Side-chain swaps in a minibinder for peptidoglycan-associated protein

The target is peptidoglycan-associated protein from Gammaproteobacteria.

Target sequence: MFNRFHLLVRASLLTGLFVLLGNLSGCASDAEIAAANGEQGATPAAGTTSGEGASATGIAIDSRWAGRPIAEILSDSSSPLFQRVFYFGFDESSINPEDREALTQHSEFLLSHPELTVTIEGHADERGSREYNLALGERRAKGVERLFSLLGVAKSQQEVVSFGEERPTALDHDESAWRFNRRVELLYSGY

Starting binder sequence: LERLRKRLKKRRALRMFRRMMRRGKTEEARREFVRRMVDFAVDNDLDDDDADELRDIYMEYRR

In silico complex, binder last:
């Protein structure tokens, strides 16, 4: 029973999230399109010779990401980097075991791209005081920051922000919404 | 007492990680090393000082 509920909820969450990022029209859709899509960053010039700009940087880049525009990498729905929202249980700030591999991949991505920064946004559901939830969001975000630092990501590439309960993803007043609000979001910049 | 138990658990984990370093560096071994290190750090809520030792071992392992 618990596993079936957990599986259904997570499938809904991931589908809803990935539909926003990767499949809004259900037909190779515009969802990965526009602003978040690396298409505009990926086509800086149709004549960009592969490797001339990238080779000139001389940075050792993981072969999975070599030569690919950042926006394209981040919009690749087959990649662990596509998961940029990580959920928490009530009053918990510990990273779930199932999320740790994706966060490890994010750390490797950041190491390969020293020009990038990530904003680690902590969030909580509405239960409790505003001040309590601000601190809880910060603990969640700092947990992720610590994981990245453990894996060698420099502090200069990371920024922690807590919004507490003030930026809900879902607005209902029960567990069906609160589970989506107990989260950390990763927001990349510098590309 | 709780601090002492936590320090002993950390020392045990550090010995295990150093032993894993000596076994080999296949990609499979590296992923297992990272997985165990991350699990240990998160499950035990290591602070920055405790995590620094693990990071040093990991950075040495990566070289």
């Amino acid at each position: 029973m618990f596993n079936r509920f957990h599986l259904l909820v997570r499938a809904s969450l991931l589908t809803g999230l990935f539909v926003l990022l990767g499949n809004l029209s259900g037909c190779a859709s515009d969802a990965e399109i526009a602003a978040a899509n690396g298409e505009q960053g990926a086509t800086p010039a149709a004549g960009t010779t592969s490797g001339e700009g990238a080779s000139a940087t001389g940075i050792a880049i993981d072969s999975r990401w070599a030569g690919r525009p950042i926006a394209e990498i981040l919009s690749d729905s087959s990649s662990p980097l596509f998961q940029r929202v990580f959920y928490f249980g009530f009053d918990e700030s510990s990273i779930n075991p199932e999320d740790r591999e994706a966060l490890t991949q994010h750390s490797e991505f950041l190491l390969s791209h020293p020009e990038l920064t990530v904003t680690i946004e902590g969030h909580a559901d509405e239960r409790g005081s505003r001040e309590y939830n601000l601190a809880l969001g910060e603990r969640r975000a700092k947990g992720v920051e610590r994981l990245f630092s453990l894996l060698g990501v420099a502090k200069s590439q990371q920024e922690v922000v807590s919004f507490g309960e003030e930026r809900p993803t879902a607005l209902d007043h029960d567990e069906s919404a609160w589970r989506f609000n107990r989260r950390v979001e990763l927001l990349y910049s510098g590309y | 007492l709780e601090r002492l138990r936590k320090r002993l658990k950390k020392r045990r984990a550090l010995r295990m990680f150093r032993r894993m370093m000596r076994r080999g560096k296949t990609e499979e071994a590296r992923r297992e090393f990272v997985r165990r290190m991350v699990d240990f750090a998160v499950d035990n809520d290591l602070d920055d000082d405790d995590a620094d030792e693990l990071r040093d071992i990991y950075m040495e392992y990566r070289r």

All structures and binding effects described here are computed predictions, not experimental observations.

The starting binder is the first template, the design on which swaps are made and against which candidates are judged. Its Val42, in helix 2, rests against the target's Ile95 and Arg100. Does Val42Thr improve recognition of the target? No, predicted recognition worsens. Threonine reaches the same two residues, though the binder shifts. It has nearly valine's shape but replaces a methyl with a hydroxyl, which probably suits the nonpolar Ile95 less well.

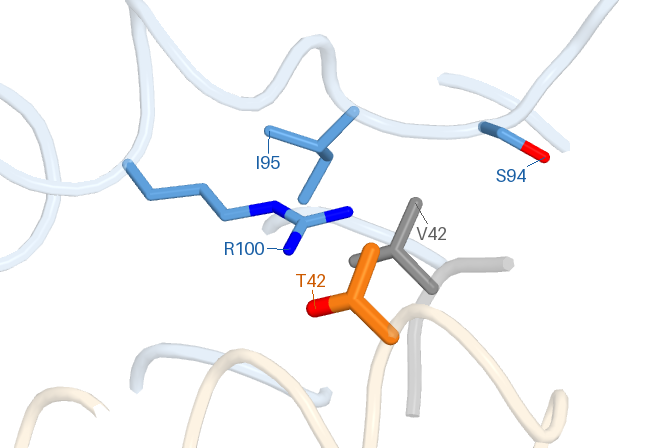
Val42Thr beside target Ser94, Ile95 and Arg100, with the old side chain gray, the new one orange and target residues blue. Only one of the repeated predictions is pictured each time, with dashes for its possible hydrogen bonds; the discussion ignores those that don't recur across predictions.

Binder Asp39, also in helix 2, forms a salt bridge with target Arg100. What would you expect from Asp39Glu? Expect weaker binding. The binder moves, and the glutamate only grazes Arg100. Since the charge is unchanged, the extra methylene seems to put the carboxylate in the wrong place.

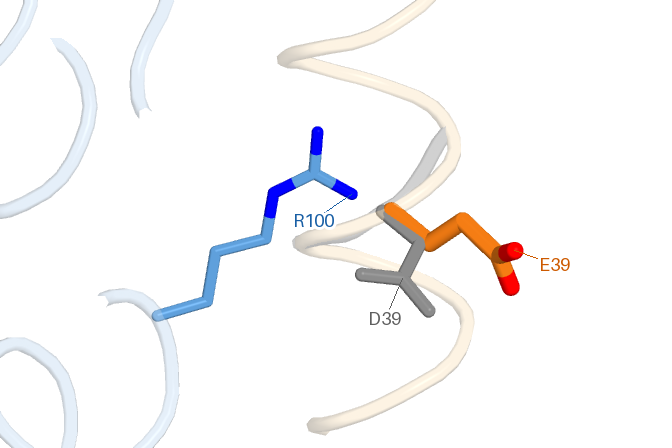
Asp39Glu with target Arg100.

Val34, in the binder's helix 2, just brushes target Thr104 and Leu151. After Val34Arg, does the binder attach better than before? Yes, it is predicted to attach better. Arg34 lies against Leu151, and in the adjusted pose binder Arg62 gains a salt bridge to target Glu108, while binder Asp48 loses its bridge to target Arg146. Arginine's long hydrocarbon stem probably covers a surface that valine could hardly reach. This candidate becomes the template.

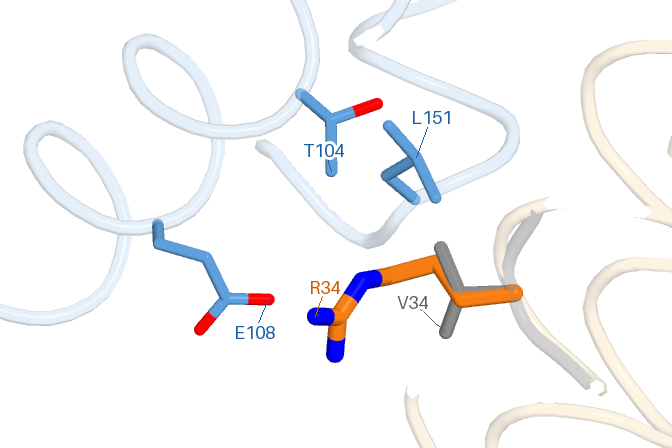
Val34Arg with target Thr104, Glu108 and Leu151.

Consider Ala41Pro/Leu46Ile. Binder Ala41, in helix 2, lightly touches target Leu150, and Leu46, in the following loop, lightly touches target Arg146. Does the pair raise, lower or preserve binding? It lowers predicted binding sharply, and no reliable bound arrangement emerges. Proline lacks a backbone amide hydrogen and could disrupt the helix, while isoleucine's branching could constrain the loop. Neither swap is tested alone, so the blame cannot be assigned.

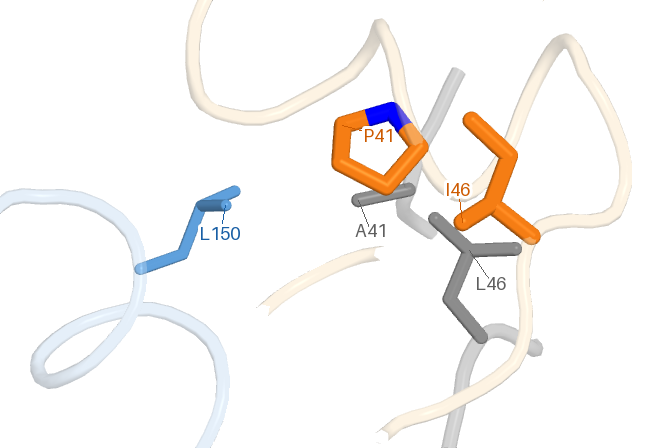
Ala41Pro/Leu46Ile near target Leu150.

Ala51, in the binder's helix 3, makes only glancing contact with target Leu150. Does Ala51Phe leave affinity intact? Yes, predicted affinity is about the same. The ring spreads over target Arg146, Ser149 and Leu150, the binder shifts, and Asp48 replaces Asp45 as the binder's salt-bridge partner for Arg146. The site evidently has room for a ring, but the added contact brings no clear gain, and the template is unchanged.

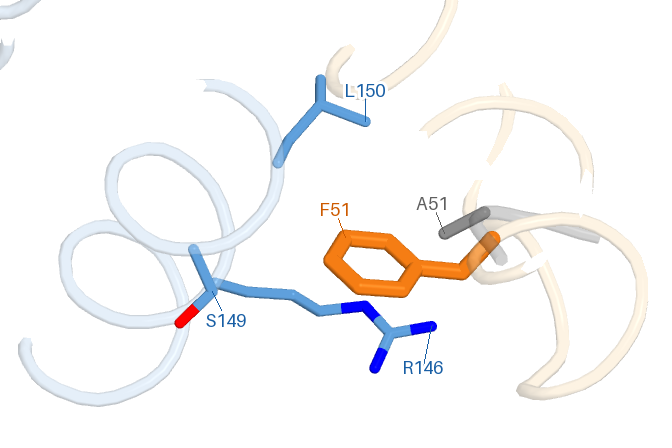
Ala51Phe with target Arg146, Ser149 and Leu150.

Binder Glu27, near the start of helix 2, has no lasting contact with the target. Does Glu27Pro improve recognition? No, modelled recognition is essentially unaffected. Proline makes no lasting contact either. The first turn of a helix often accepts proline because its amide groups have no earlier turn to bond with, which may explain the tolerance. The swap is not kept.

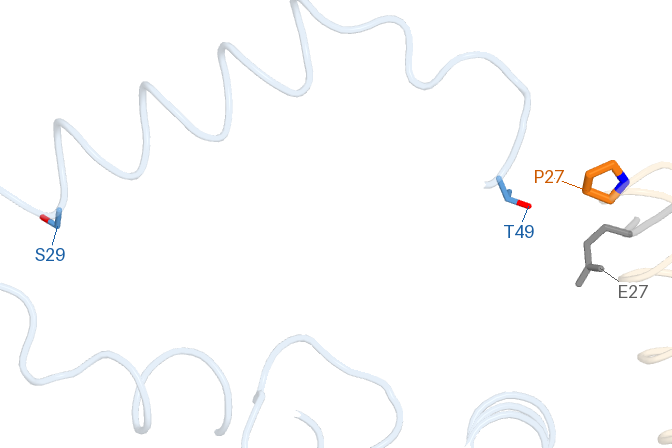
Glu27Pro with target Ser29 and Thr49.

In the binder, Met37 of helix 2 leans on target Leu150, while loop residue Asp47 has no steady partner on the target. What would you expect from Met37Arg/Asp47Ser? Expect much weaker binding. The candidate has no dependable docked structure. A charge pressed against leucine is a plausible cause, but losing Asp47 could also unsettle the loop, and the two effects cannot be separated.

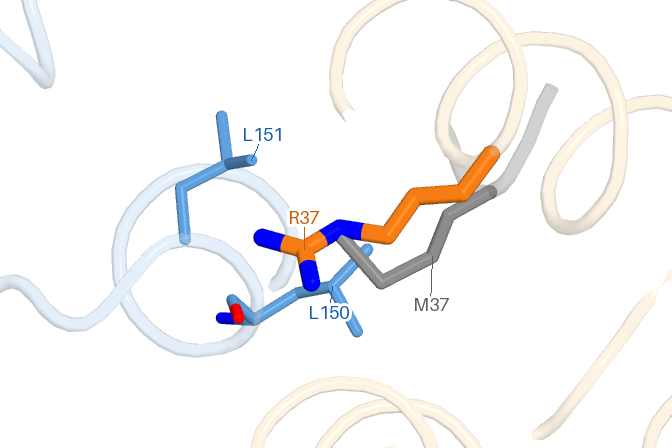
The Met37Arg swap near target Leu150 and Leu151.

Binder Arg30, in helix 2, pairs with target Glu108 in the starting design but has no stable target contact in the present template. Binder Ala51 still only skims target Leu150. After Arg30Phe/Ala51Phe, does the binder attach better? Yes, the prediction is that it does. Phe51 again covers Arg146, Ser149 and Leu150, and Asp48 again takes over Arg146 from Asp45 as the pose changes. Phe30 finds no steady partner on the target. Because Ala51Phe alone is neutral, the swap at 30 appears to matter, by itself or together with Phe51, though its contacts do not show why. Both swaps enter the template.

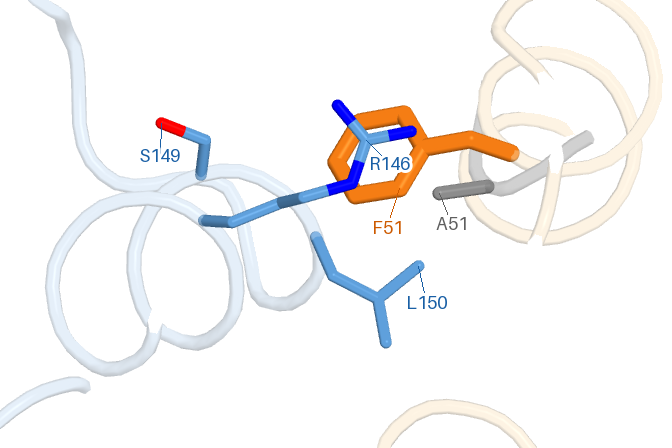
The Ala51Phe swap with target Arg146, Ser149 and Leu150.

Consider Arg31Tyr, at a position in the binder's helix 2 with no persistent target contact. Does it raise, lower or preserve binding? It greatly lowers predicted binding, leaving the binder's placement uncertain. No direct contact accounts for this. Arg31 may support the binder's own structure or charge balance.

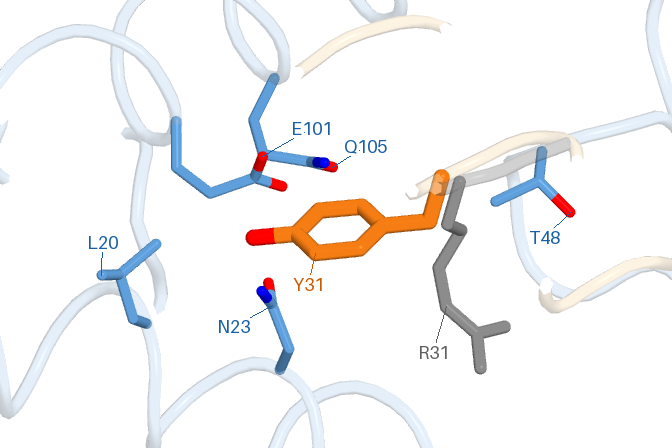
Arg31Tyr with target residues including Glu101 and Gln105.

Tyr58, in the binder's helix 3, hydrogen-bonds to target Glu108 and sits against target Leu151. Does Tyr58Leu leave affinity intact? No, computed affinity drops. Leucine keeps the Leu151 contact in a shifted pose but has no hydroxyl to offer Glu108. Tyrosine probably suits this spot because it serves a nonpolar and a charged neighbor at once.

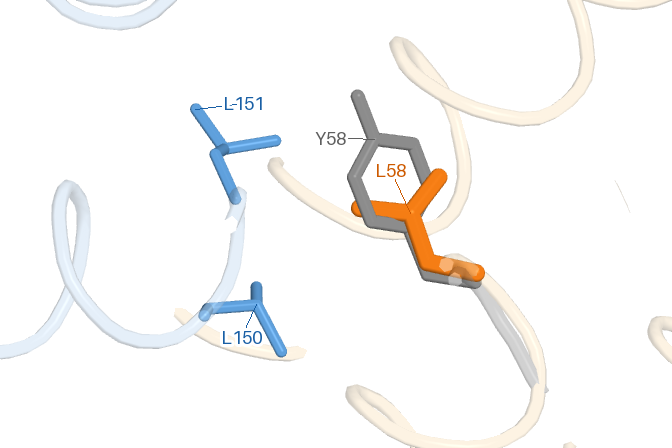
Tyr58Leu with target Leu150 and Leu151.

Binder Asp48, in helix 3, now holds the salt bridge to target Arg146. Does Asp48Ala improve recognition? No, predicted recognition becomes far worse, with no trustworthy bound pose. Alanine cannot pair with arginine. An earlier template manages without this bridge, but there binder Asp45 engages Arg146, so the likely lesson is that Arg146 needs an acidic partner and this template relies on Asp48.

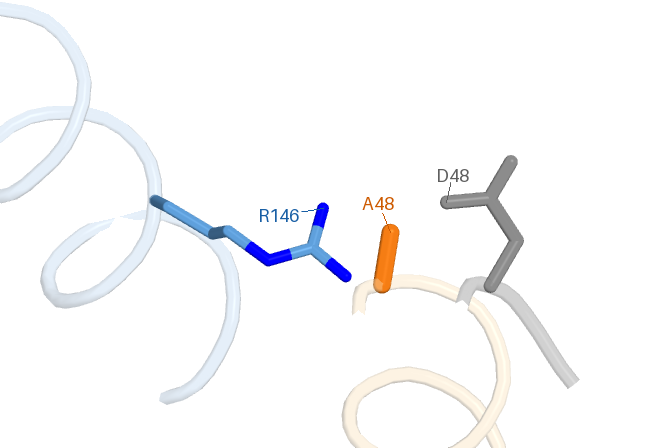
Asp48Ala with target Arg146.

Binder Met37 still rests on target Leu150. What would you expect from Met37Val? Expect roughly unchanged binding. Valine keeps that contact, although the binder shifts and its Arg34 comes away from target Leu151. A smaller nonpolar side chain seems to be enough here. The template retains methionine.

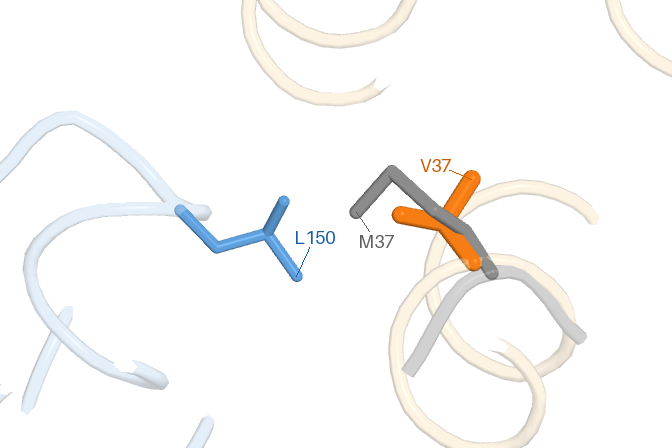
Met37Val with target Leu150.

The template's Phe30 has no sustained contact with the target. After Phe30Lys, does the binder attach better? No, it is predicted to attach less well. Lysine makes no steady contact either, but the pose changes and binder Tyr58 loses its hydrogen bond to target Glu108. Phenylalanine now compares favorably with both arginine and lysine, which suggests an indirect effect, perhaps on how the binder's helices sit together.

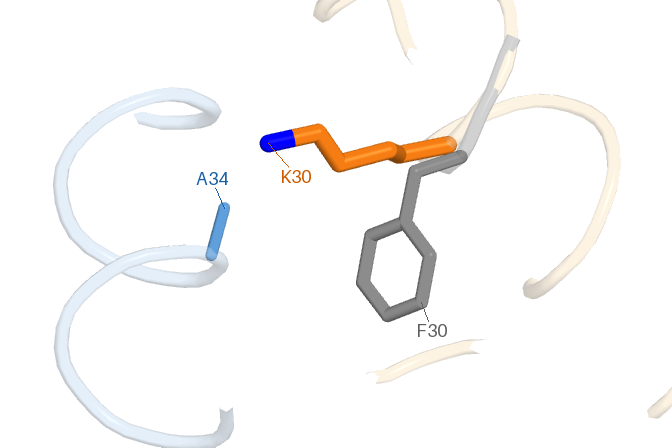
Phe30Lys with target Ala34.

Consider Glu27Ala/Asp39Asn. Binder Glu27 has no regular target partner, and binder Asp39 forms a salt bridge with target Arg100. Does the pair raise, lower or preserve binding? It approximately preserves predicted binding. The binder shifts, Ala27 remains without a steady contact, and Asn39 hydrogen-bonds to Arg100. Asparagine matches aspartate in length, so, alongside the glutamate result, this suggests that reach matters more than charge at 39, although the accompanying swap could mask a cost. Neither swap is kept.

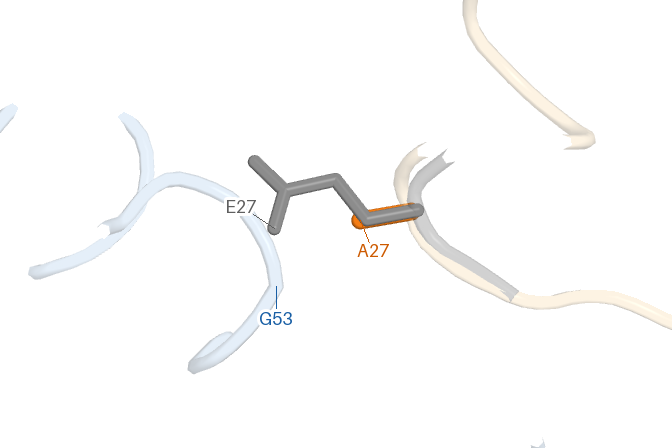
The Glu27Ala swap with target Gly53.

Arg62, near the end of the binder's helix 3, forms a salt bridge with target Glu108. Does Arg62Trp leave affinity intact? No, predicted affinity falls steeply. Tryptophan settles against target Ala56 and Leu111, the binder moves, and its Tyr58 also loses the hydrogen bond to Glu108. The new nonpolar contacts apparently cannot make up for two lost polar links to that glutamate.

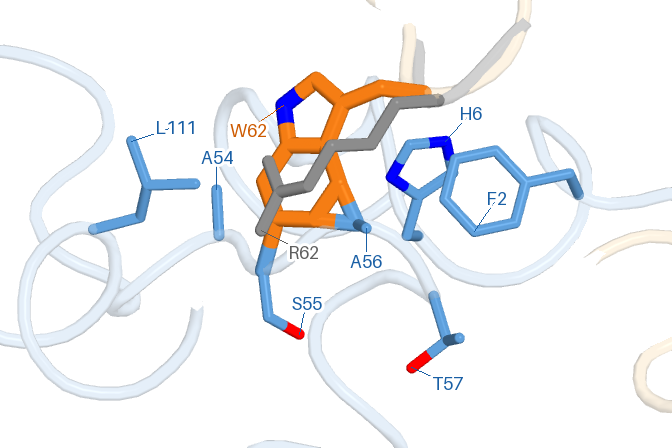
Arg62Trp with target residues including Ala56 and Leu111.

Lys10, in the binder's helix 1, makes no consistent contact with the target. Does Lys10Ala improve recognition? Yes, predicted recognition improves. The pose shifts, but alanine does not engage the target either, so contacts leave the gain unexplained. Alanine favors helices, and removing a charge from this lysine- and arginine-rich stretch may ease internal repulsion. The swap is kept.

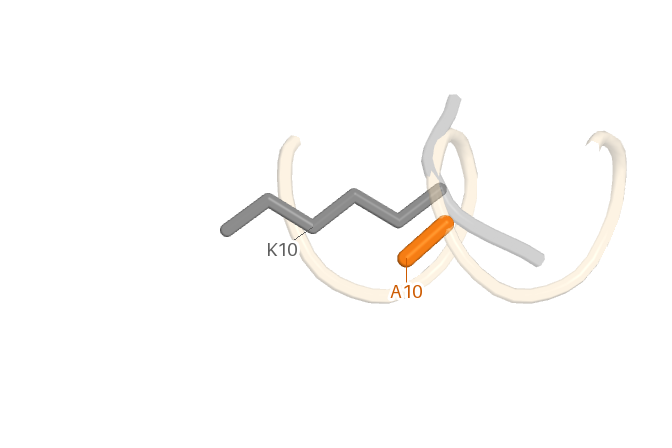
Lys10Ala, with no target residue close enough to be drawn.

That candidate is the best design overall. It carries Lys10Ala/Arg30Phe/Val34Arg/Ala51Phe and is predicted to bind far better than the starting binder, with a confidently modelled interface.

Final binder sequence: LERLRKRLKARRALRMFRRMMRRGKTEEAFREFRRRMVDFAVDNDLDDDDFDELRDIYMEYRR

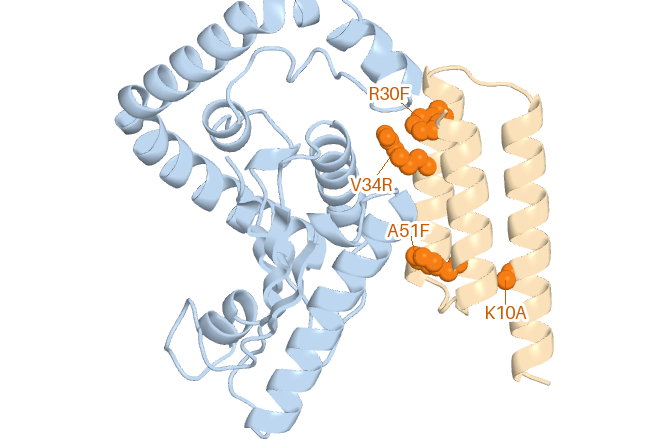
The final complex, with the target pale blue, the binder pale orange and side chains that differ from the start shown as orange spheres.

The predictions favor a binder whose helices 2 and 3 cover the target's Leu147, Leu150 and Leu151 with nonpolar surface. Binder Met37, Val38, Phe51, Leu54 and Tyr58 supply it, helped by Arg34 and Arg55, while Val42 covers target Ile95. Valine also serves at 37, and position 51 accepts a ring without clearly gaining from it alone.

Around this patch, the predictions favor partners for three charged target residues. Arg100 takes binder Asp39 and Asp43, with a short side chain preferred at 39. Arg146 takes binder Asp48 and a hydrogen bond from the backbone of Leu46. Glu108 takes the hydroxyl of binder Tyr58 and the charges of Arg62 and, in the final model, Arg34. Away from direct contact, phenylalanine at 30, arginine at 31 and alanine at 10 are favored.

The predictions argue against threonine at binder position 42, glutamate at 39, lysine at 30 and tyrosine at 31, and against giving up the polar groups at 48, 58 or 62. Proline at 41 and arginine at 37 are also suspect, though each appears only in a paired swap.